Design review of a minibinder against an EthD family reductase

A loop leucine lay at the centre of the modelled binding site on the target, an EthD family reductase from Actinomycetes. A helix led into its loop, and the rest of the loop offered both nonpolar side chains and exposed backbone.

Target sequence: MSKHVLLVFTDPQPGREEEFNAWYDEVHLPDVLGVPGYTAAQRFVARTGLHDEVPEHRYVAVYEIDEEDLPTALSNLREGLARAELSGAMAPALVTYGYTAVADRMTAAEARSVRERNR

Starting binder, 68 residues: SDQARKEAIEALVKEAQEILKVHDVEPVEIIVGRMEDIAEEAEEHGGWEQALQRVQQAFYYLLMVVNS

Predicted starting complex, target first:
């Protein structure tokens, strides 16, 4: 069970989106998942929201972290990034946010059971 | 231009070197060294556009390391 997530919002350099995605998917994501505590990840491309909101960044990577505390996981990442391969296809000014789980993950099946008990 | 790119790289390297003086730890030292190596490679062999983009990426990783 992952205890934290790290959300990393990024953009490709203009005109280099294909190169950016190839590097991210084939090199960067695997490298980050080799960092202690980082157990799974998935990348997402920006879409409009319920009220036609457009995110400020084109991509987000969601990393699952299984570590006792988030500062330790972030320290491990900093060590890993120092040695990570650079592509040059990622625009500067990425943004990161860390969040800690407040409860266990809930599935739809579990939620149905909860709703049935609450009737 | 290549001259503008060279000047931008030099400015970022200089700023990174100042950060290293304050944050003298291994991850910072490694990133600064990589930025210096990229700049030196570009002086010898060109490729200033790609060099600038790689230096910019490295500088951003440096900021992530020191701003946590």
């Amino acid at each position: 069970m992952s205890k934290h997530v790290l959300l990393v919002f990024t953009d490709p350099q203009p005109g280099r989106e294909e190169e950016f995605n190839a590097w991210y998917d084939e090199v960067h994501l695997p490298d980050v998942l080799g960092v202690p505590g980082y157990t799974a990840a998935q990348r997402f491309v920006a879409r409009t929201g319920l009220h036609d909101e457009v995110p400020e960044h084109r991509y987000v990577a969601v990393y699952e972290i299984d570590e006792e505390d988030l500062p330790t996981a972030l320290s491990n990442l900093r060590e890993g990034l120092a040695r990570a391969e650079l592509s040059g296809a990622m625009a500067p000014a990425l943004v990161t946010y860390g969040y800690t789980a407040v409860a266990d993950r809930m599935t739809a099946a579990e939620a149905r059971s909860v709703r049935e008990r609450n009737r | 231009s290549d001259q503008a790119r060279k000047e931008a790289i030099e400015a970022l390297v200089k700023e990174a070197q100042e950060i290293l003086k304050v944050h003298d730890v291994e991850p910072v030292e490694i990133i600064v060294g990589r930025m210096e190596d990229i700049a030196e490679e570009a002086e010898e062999h060109g490729g200033w556009e790609q060099a600038l983009q790689r230096v910019q990426q490295a500088f951003y990783y440096l900021l992530m390391v020191v701003n946590s």

Nothing here was measured, and all structures and binding outcomes are computational predictions. That leucine, target Leu86, was surrounded by Arg34 from the binder's second helix and by Gln57, Ala58 and Tyr61 from its third. At each step a script mutated the incumbent, the best binder so far.

The first step, p.Ile31Tyr, replaced a second-helix isoleucine that rested against target Ala82. The variant was predicted to be a far worse binder than the incumbent. It could not be placed reliably on the target, perhaps because an aromatic ring was too bulky so near the target helix.

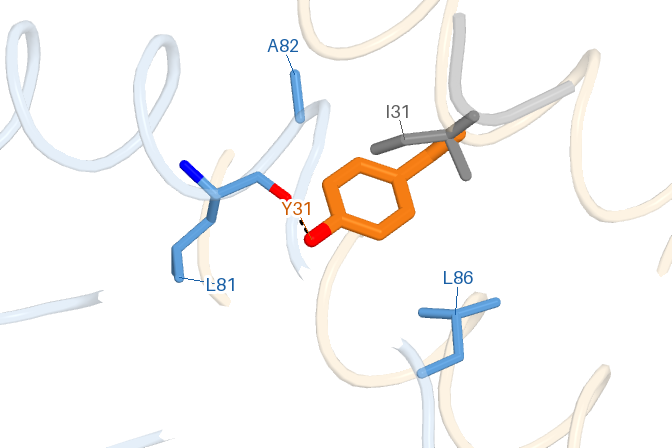
The p.Ile31Tyr site, with the old side chain in gray, the new one in orange, and target Leu81, Ala82 and Leu86 in blue. The close-ups each come from a single predicted structure, whose polar contacts are dashed; only those that persist from model to model count as bonds in the text.

The mutation p.Tyr61Leu removed a ring that lay against target Leu81, Leu86 and Met90. Modelling suggested that the binder lost affinity. No dependable complex emerged, but leucine may have been too small to span this nonpolar patch.

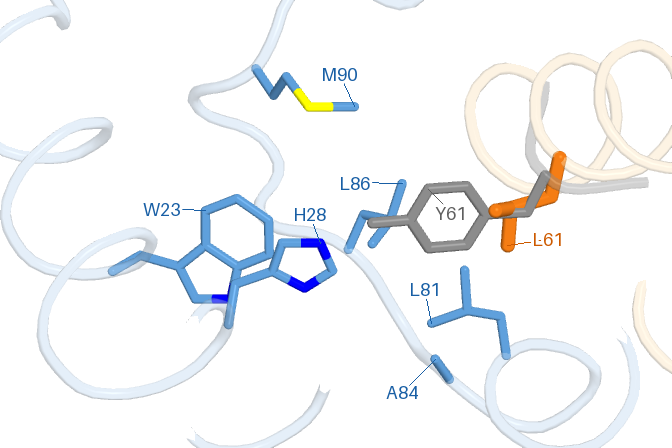
Binder p.Tyr61Leu with target Leu81, Leu86 and Met90.

Next, p.Gln57Thr changed a glutamine that touched target Leu86 and Met90 and hydrogen-bonded to the backbone of Ser87 and Gly88. Built into the incumbent, it loosened predicted binding. The pose was uncertain, though a short, beta-branched threonine would plausibly struggle to reach the loop.

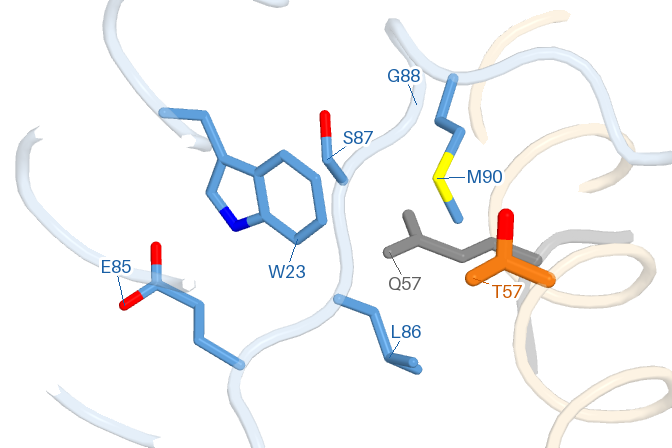
Binder p.Gln57Thr with target Leu86, Ser87, Gly88 and Met90.

With p.Tyr61Arg, a charged side chain replaced the ring contacting target Leu81, Leu86 and Met90. The computed verdict was much worse binding. No trustworthy pose was found, and the cost of burying a charge among nonpolar residues was a likely cause.

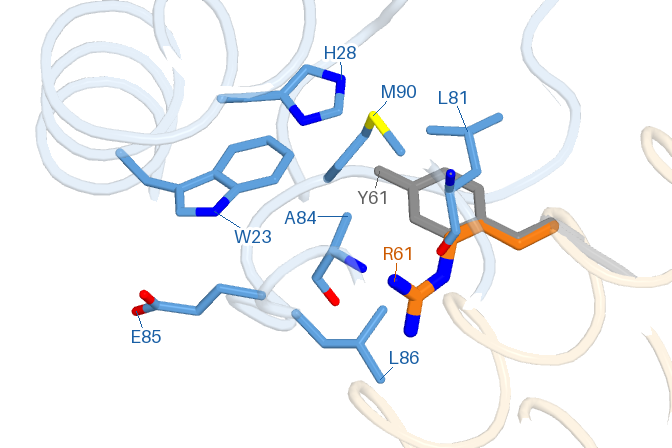
Binder p.Tyr61Arg, laid onto the earlier design's pose, with target Leu81, Leu86 and Met90.

The pair p.Ala58Trp + p.Tyr61Trp enlarged both the alanine touching target Leu86 and the tyrosine on the Leu81, Leu86 and Met90 patch. Predicted binding afterwards was far worse than the incumbent's. The complex was poorly defined. Crowding seemed likely, but neither tryptophan could be blamed alone.

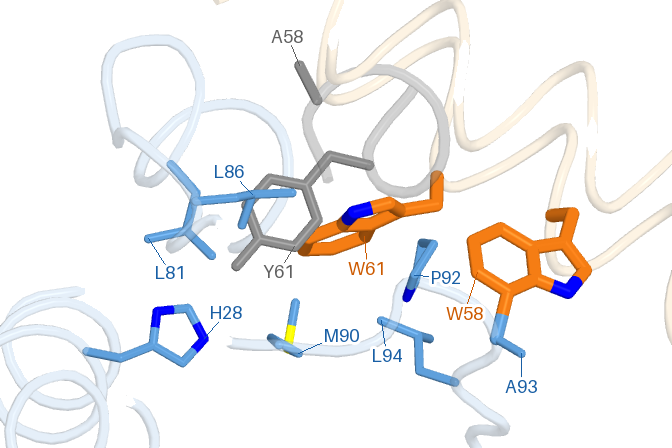
Binder p.Ala58Trp + p.Tyr61Trp with target Leu81, Leu86 and Met90.

In the third helix, p.Gln53Gly + p.Arg54Lys altered adjacent residues. The glutamine had contacted target Gln13 and Gly88 and hydrogen-bonded to Arg16, while the arginine had grazed target Leu86, Ser87 and Gly88. Predicted binding went up, and this variant replaced the start as the incumbent. Gly53 made little contact, and Lys54 settled against target Leu86. Binder Gln50 and Gln56 gained hydrogen bonds to target Arg16 and Gln13 respectively, although some packing on target Met90, Pro92 and Leu94 was lost. The helix may have reseated, and neither mutation could be credited separately.

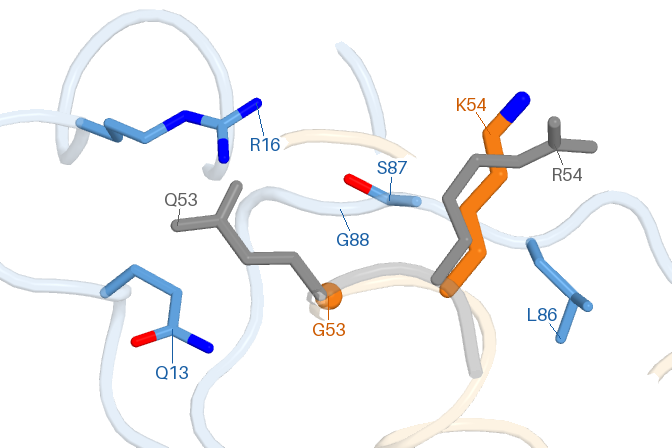
Binder p.Gln53Gly + p.Arg54Lys with target Gln13, Arg16, Leu86 and Gly88.

The next step, p.Ala58Val, enlarged an alanine that now only brushed target Leu86. The variant was predicted to bind the target far less well than the incumbent. It had no reliable pose. Valine may have obstructed the close approach of the loop, and it also suits a helix less well than alanine.

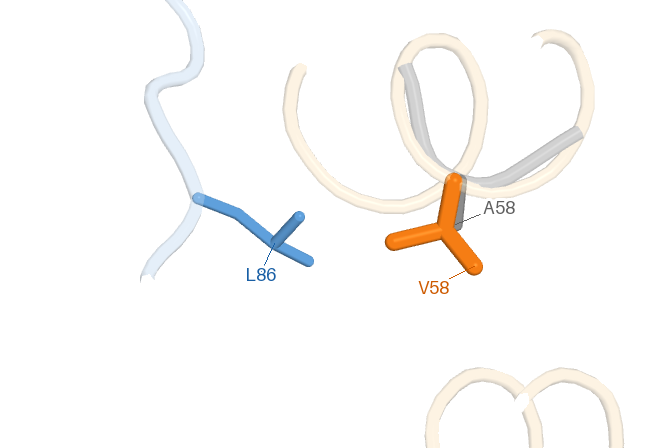
Binder p.Ala58Val with target Leu86.

Near the end of the third helix, p.Met64Ile replaced a methionine that leaned on target Leu81 and hydrogen-bonded through its own backbone to target Arg78. Modelling suggested that affinity was roughly retained, and the incumbent stayed. Ile64 only skimmed those residues, while binder Ala58 gained packing against target Leu86, possibly in compensation.

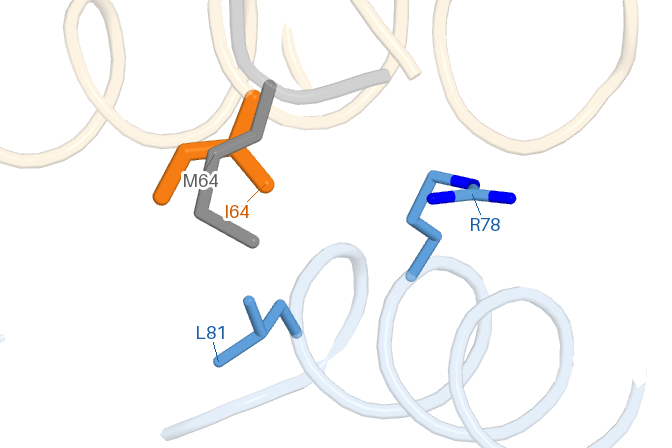
Binder p.Met64Ile with target Arg78 and Leu81.

The mutation p.Gly53Ala added a methyl group where glycine had scarcely met target Gln13, Ser87 and Gly88. Introduced into the incumbent, it left predicted binding about the same and was not kept. Ala53 packed against target Gln13 and Gly88, and binder Lys54 against Ser87 and Gly88, but binder Gln56 lost its bond to Gln13. Either small residue appeared to fit.

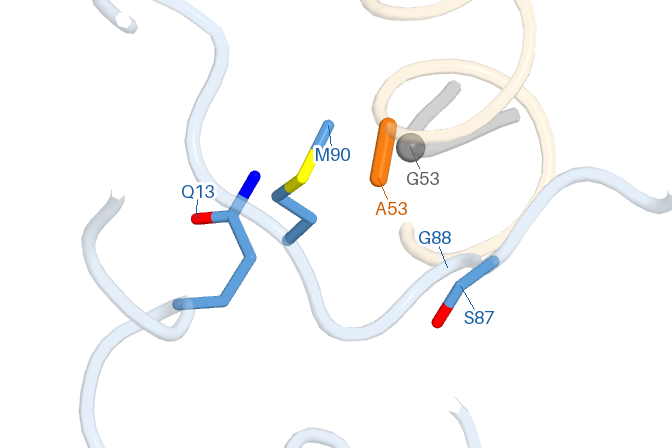
Binder p.Gly53Ala with target Gln13, Ser87 and Gly88.

With p.Arg34Phe, the binder gave up an arginine that hydrogen-bonded to the backbone of target Ala82 and Ala84 and lay along Arg83 and Leu86. The verdict on predicted binding was a steep decline. No credible pose resulted. Arginine probably capped the free carbonyls at the end of the target helix, which phenylalanine cannot do.

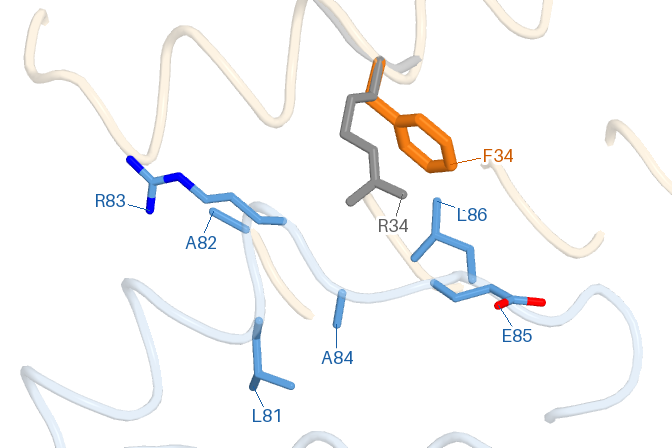
Binder p.Arg34Phe, laid onto the earlier design's pose, with target Ala82, Arg83, Ala84 and Leu86.

Then p.Arg34Asn put a short amide in place of the same link to target Ala82 and Ala84. Modelled binding after the change was worse than the incumbent's. Asn34 made no such backbone bonds and only grazed target Leu86, suggesting that polarity without reach was insufficient.

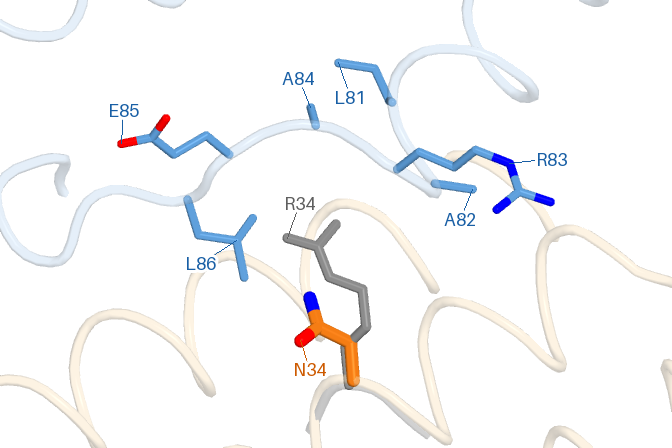
Binder p.Arg34Asn with target Ala82, Ala84 and Leu86.

The mutation p.Tyr61Leu recurred in the newer background, where the tyrosine contacted target Leu81 and Leu86. Predicted binding went down. Leu61 held on to Leu81 but not Leu86, and binder Gln56, Tyr60 and Met64 lost hydrogen bonds to the target. The ring seemed to be needed to bridge the target's helix and loop.

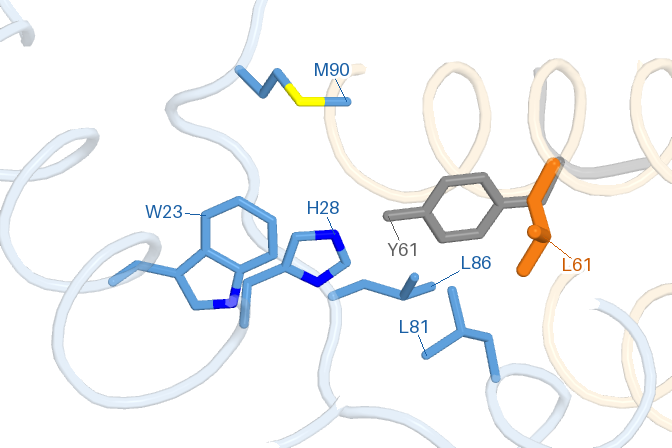
Binder p.Tyr61Leu with target Trp23, His28, Leu81 and Leu86.

In p.Tyr61Met, a flexible chain replaced that ring on target Leu81 and Leu86. This variant was predicted to be a worse binder than the incumbent. Met61 reached both leucines, although binder Tyr60 lost its hydrogen bond to the backbone of target Leu94. Reach alone thus seemed inadequate, and the ring's rigid, broad face may have mattered.

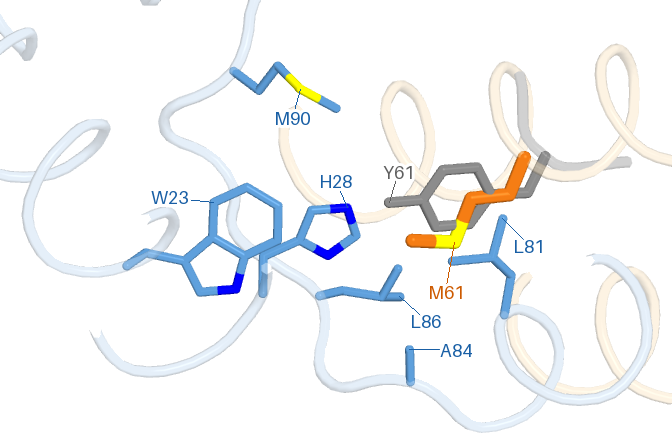
Binder p.Tyr61Met with target Leu81, Leu86 and Met90.

The step p.Gln57Leu exchanged a glutamine that now touched target Trp23, Leu86 and Met90 and bonded to the Ser87 backbone. Modelling suggested that the binder gained affinity, and the variant became the incumbent. Leu57 kept the packing without the hydrogen bond, while binder Lys54 and Ala58 gained contact with target Ser87 and Leu86 respectively. These greasy surroundings probably favored a nonpolar side chain with more reach than threonine.

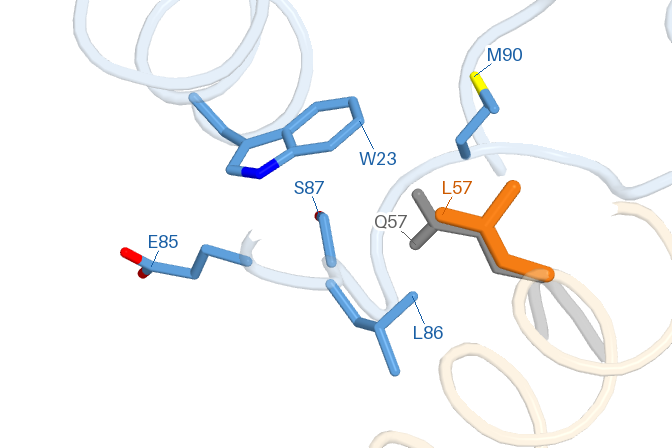
Binder p.Gln57Leu with target Trp23, Leu86, Ser87 and Met90.

One turn along the third helix, p.Tyr60Thr shortened a residue resting on target Leu94. Engineered into the incumbent, it tightened predicted binding and was carried forward. Thr60 still touched Leu94 and added a hydrogen bond to the backbone of target Pro92, a plausible source of the gain. Binder Met64 shifted from target Leu81 to Leu94, and binder Leu57 lost its packing on target Trp23.

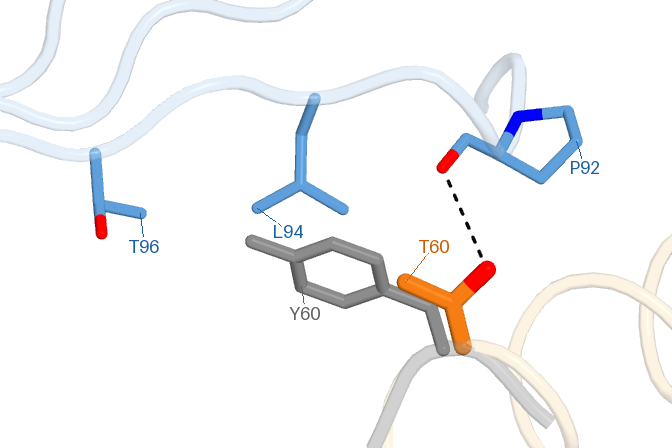
Binder p.Tyr60Thr with target Pro92, Leu94 and Thr96.

With p.Arg34Leu, an aliphatic residue replaced the arginine that bonded to target Ala82 and Ala84 and touched Leu86. The computed verdict was far weaker binding. The binder found no dependable placement, consistent with a need for hydrogen bonds that a nonpolar side chain cannot supply.

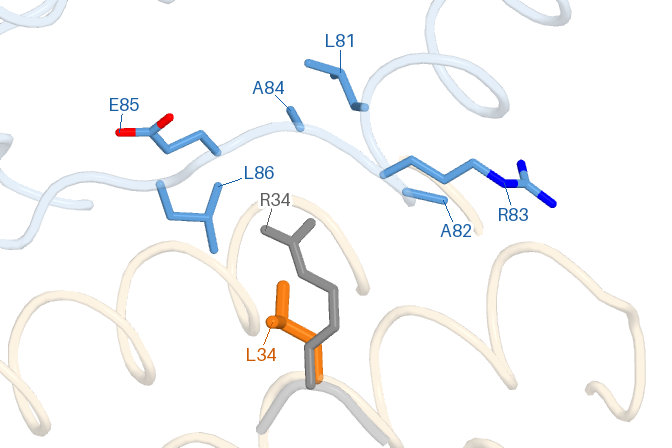
Binder p.Arg34Leu with target Ala82, Ala84 and Leu86.

In the second helix, p.Ile30Phe enlarged a residue lying against target Ala82 and Arg83. Predicted binding afterwards fell below the incumbent's. Phe30 touched the same residues, so the contacts did not explain the loss.

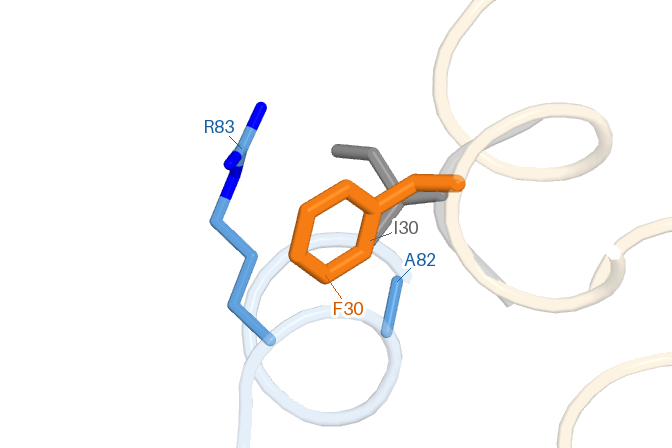
Binder p.Ile30Phe with target Ala82 and Arg83.

Beside it, p.Ile31Leu moved the branch point of the side chain resting on target Ala82. Predicted binding rose, making this variant the incumbent. Leu31 also rested on Ala82, so the contacts gave no explanation. Leucine's greater preference for helices, without tyrosine's bulk, may have helped.

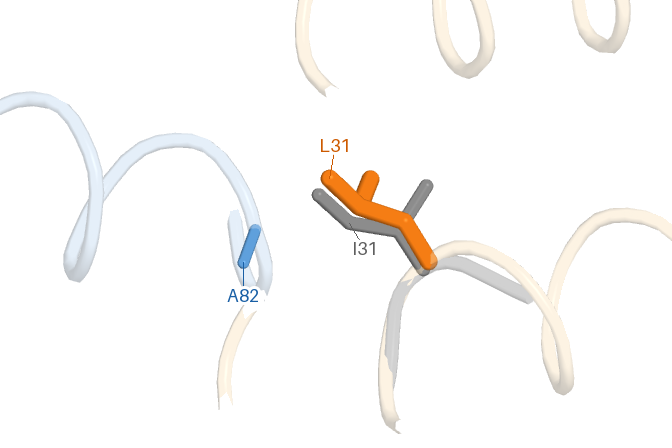
Binder p.Ile31Leu with target Ala82.

The pair p.Arg34Gln + p.Leu57His changed the arginine bonded to target Ala82 and Ala84 and the leucine touching target Leu86 and Met90. The variant was predicted to be a far worse binder than the incumbent. Gln34 kept only the bond to Ala82. His57 contacted target Trp23, Leu86, Ser87 and Met90 and bonded to the Ser87 backbone, while binder Lys54 and Met64 lost some packing. Incomplete capping or burial of a polar ring could have been responsible, and the two could not be separated.

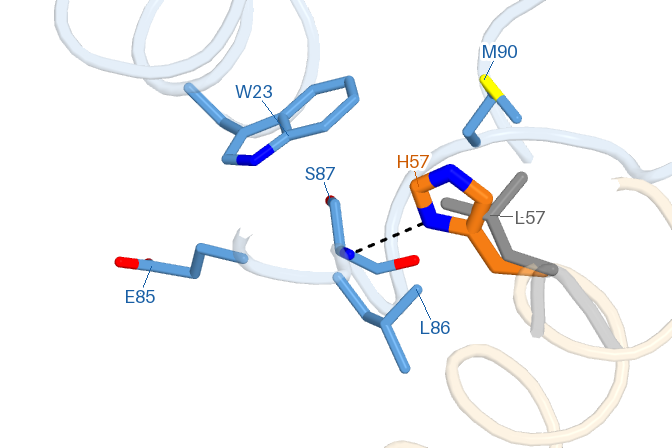
Binder p.Leu57His with target Trp23, Leu86, Ser87 and Met90.

The highest-ranked design carried p.Ile31Leu + p.Gln53Gly + p.Arg54Lys + p.Gln57Leu + p.Tyr60Thr. It was predicted to bind far better than the start, and its interface was modelled with confidence.

Final binder: SDQARKEAIEALVKEAQEILKVHDVEPVEILVGRMEDIAEEAEEHGGWEQALGKVQLAFTYLLMVVNS

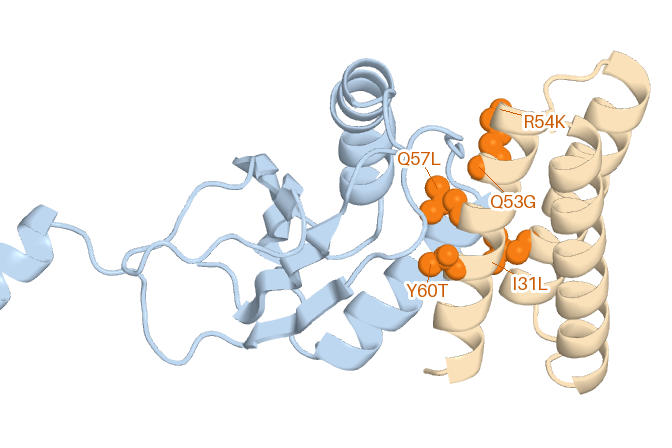
The whole final complex, with the target in pale blue, the binder in pale orange, and side chains that differ from the start as orange spheres.

Overall, the predictions favored enclosing target Leu86 with binder Arg34, Lys54, Leu57, Ala58 and Tyr61. Position 34 did best with arginine, a long donor able to reach the backbone of target Ala82 and Ala84, and position 61 with a tyrosine ring across target Leu81 and Leu86. Position 57 preferred nonpolar leucine against target Met90, and position 58 a small alanine. Around this core, the models favored aliphatic Ile30 and Leu31 on target Ala82, and a short hydroxyl side chain at 60 near the backbone of target Pro92. They accepted glycine or alanine at 53, alongside Lys54, and methionine or isoleucine at 64. They argued against aromatic rings at 30 and 31, shorter or nonpolar residues at 34, threonine at 57, added bulk at 58, and aliphatic or positively charged replacements at 61.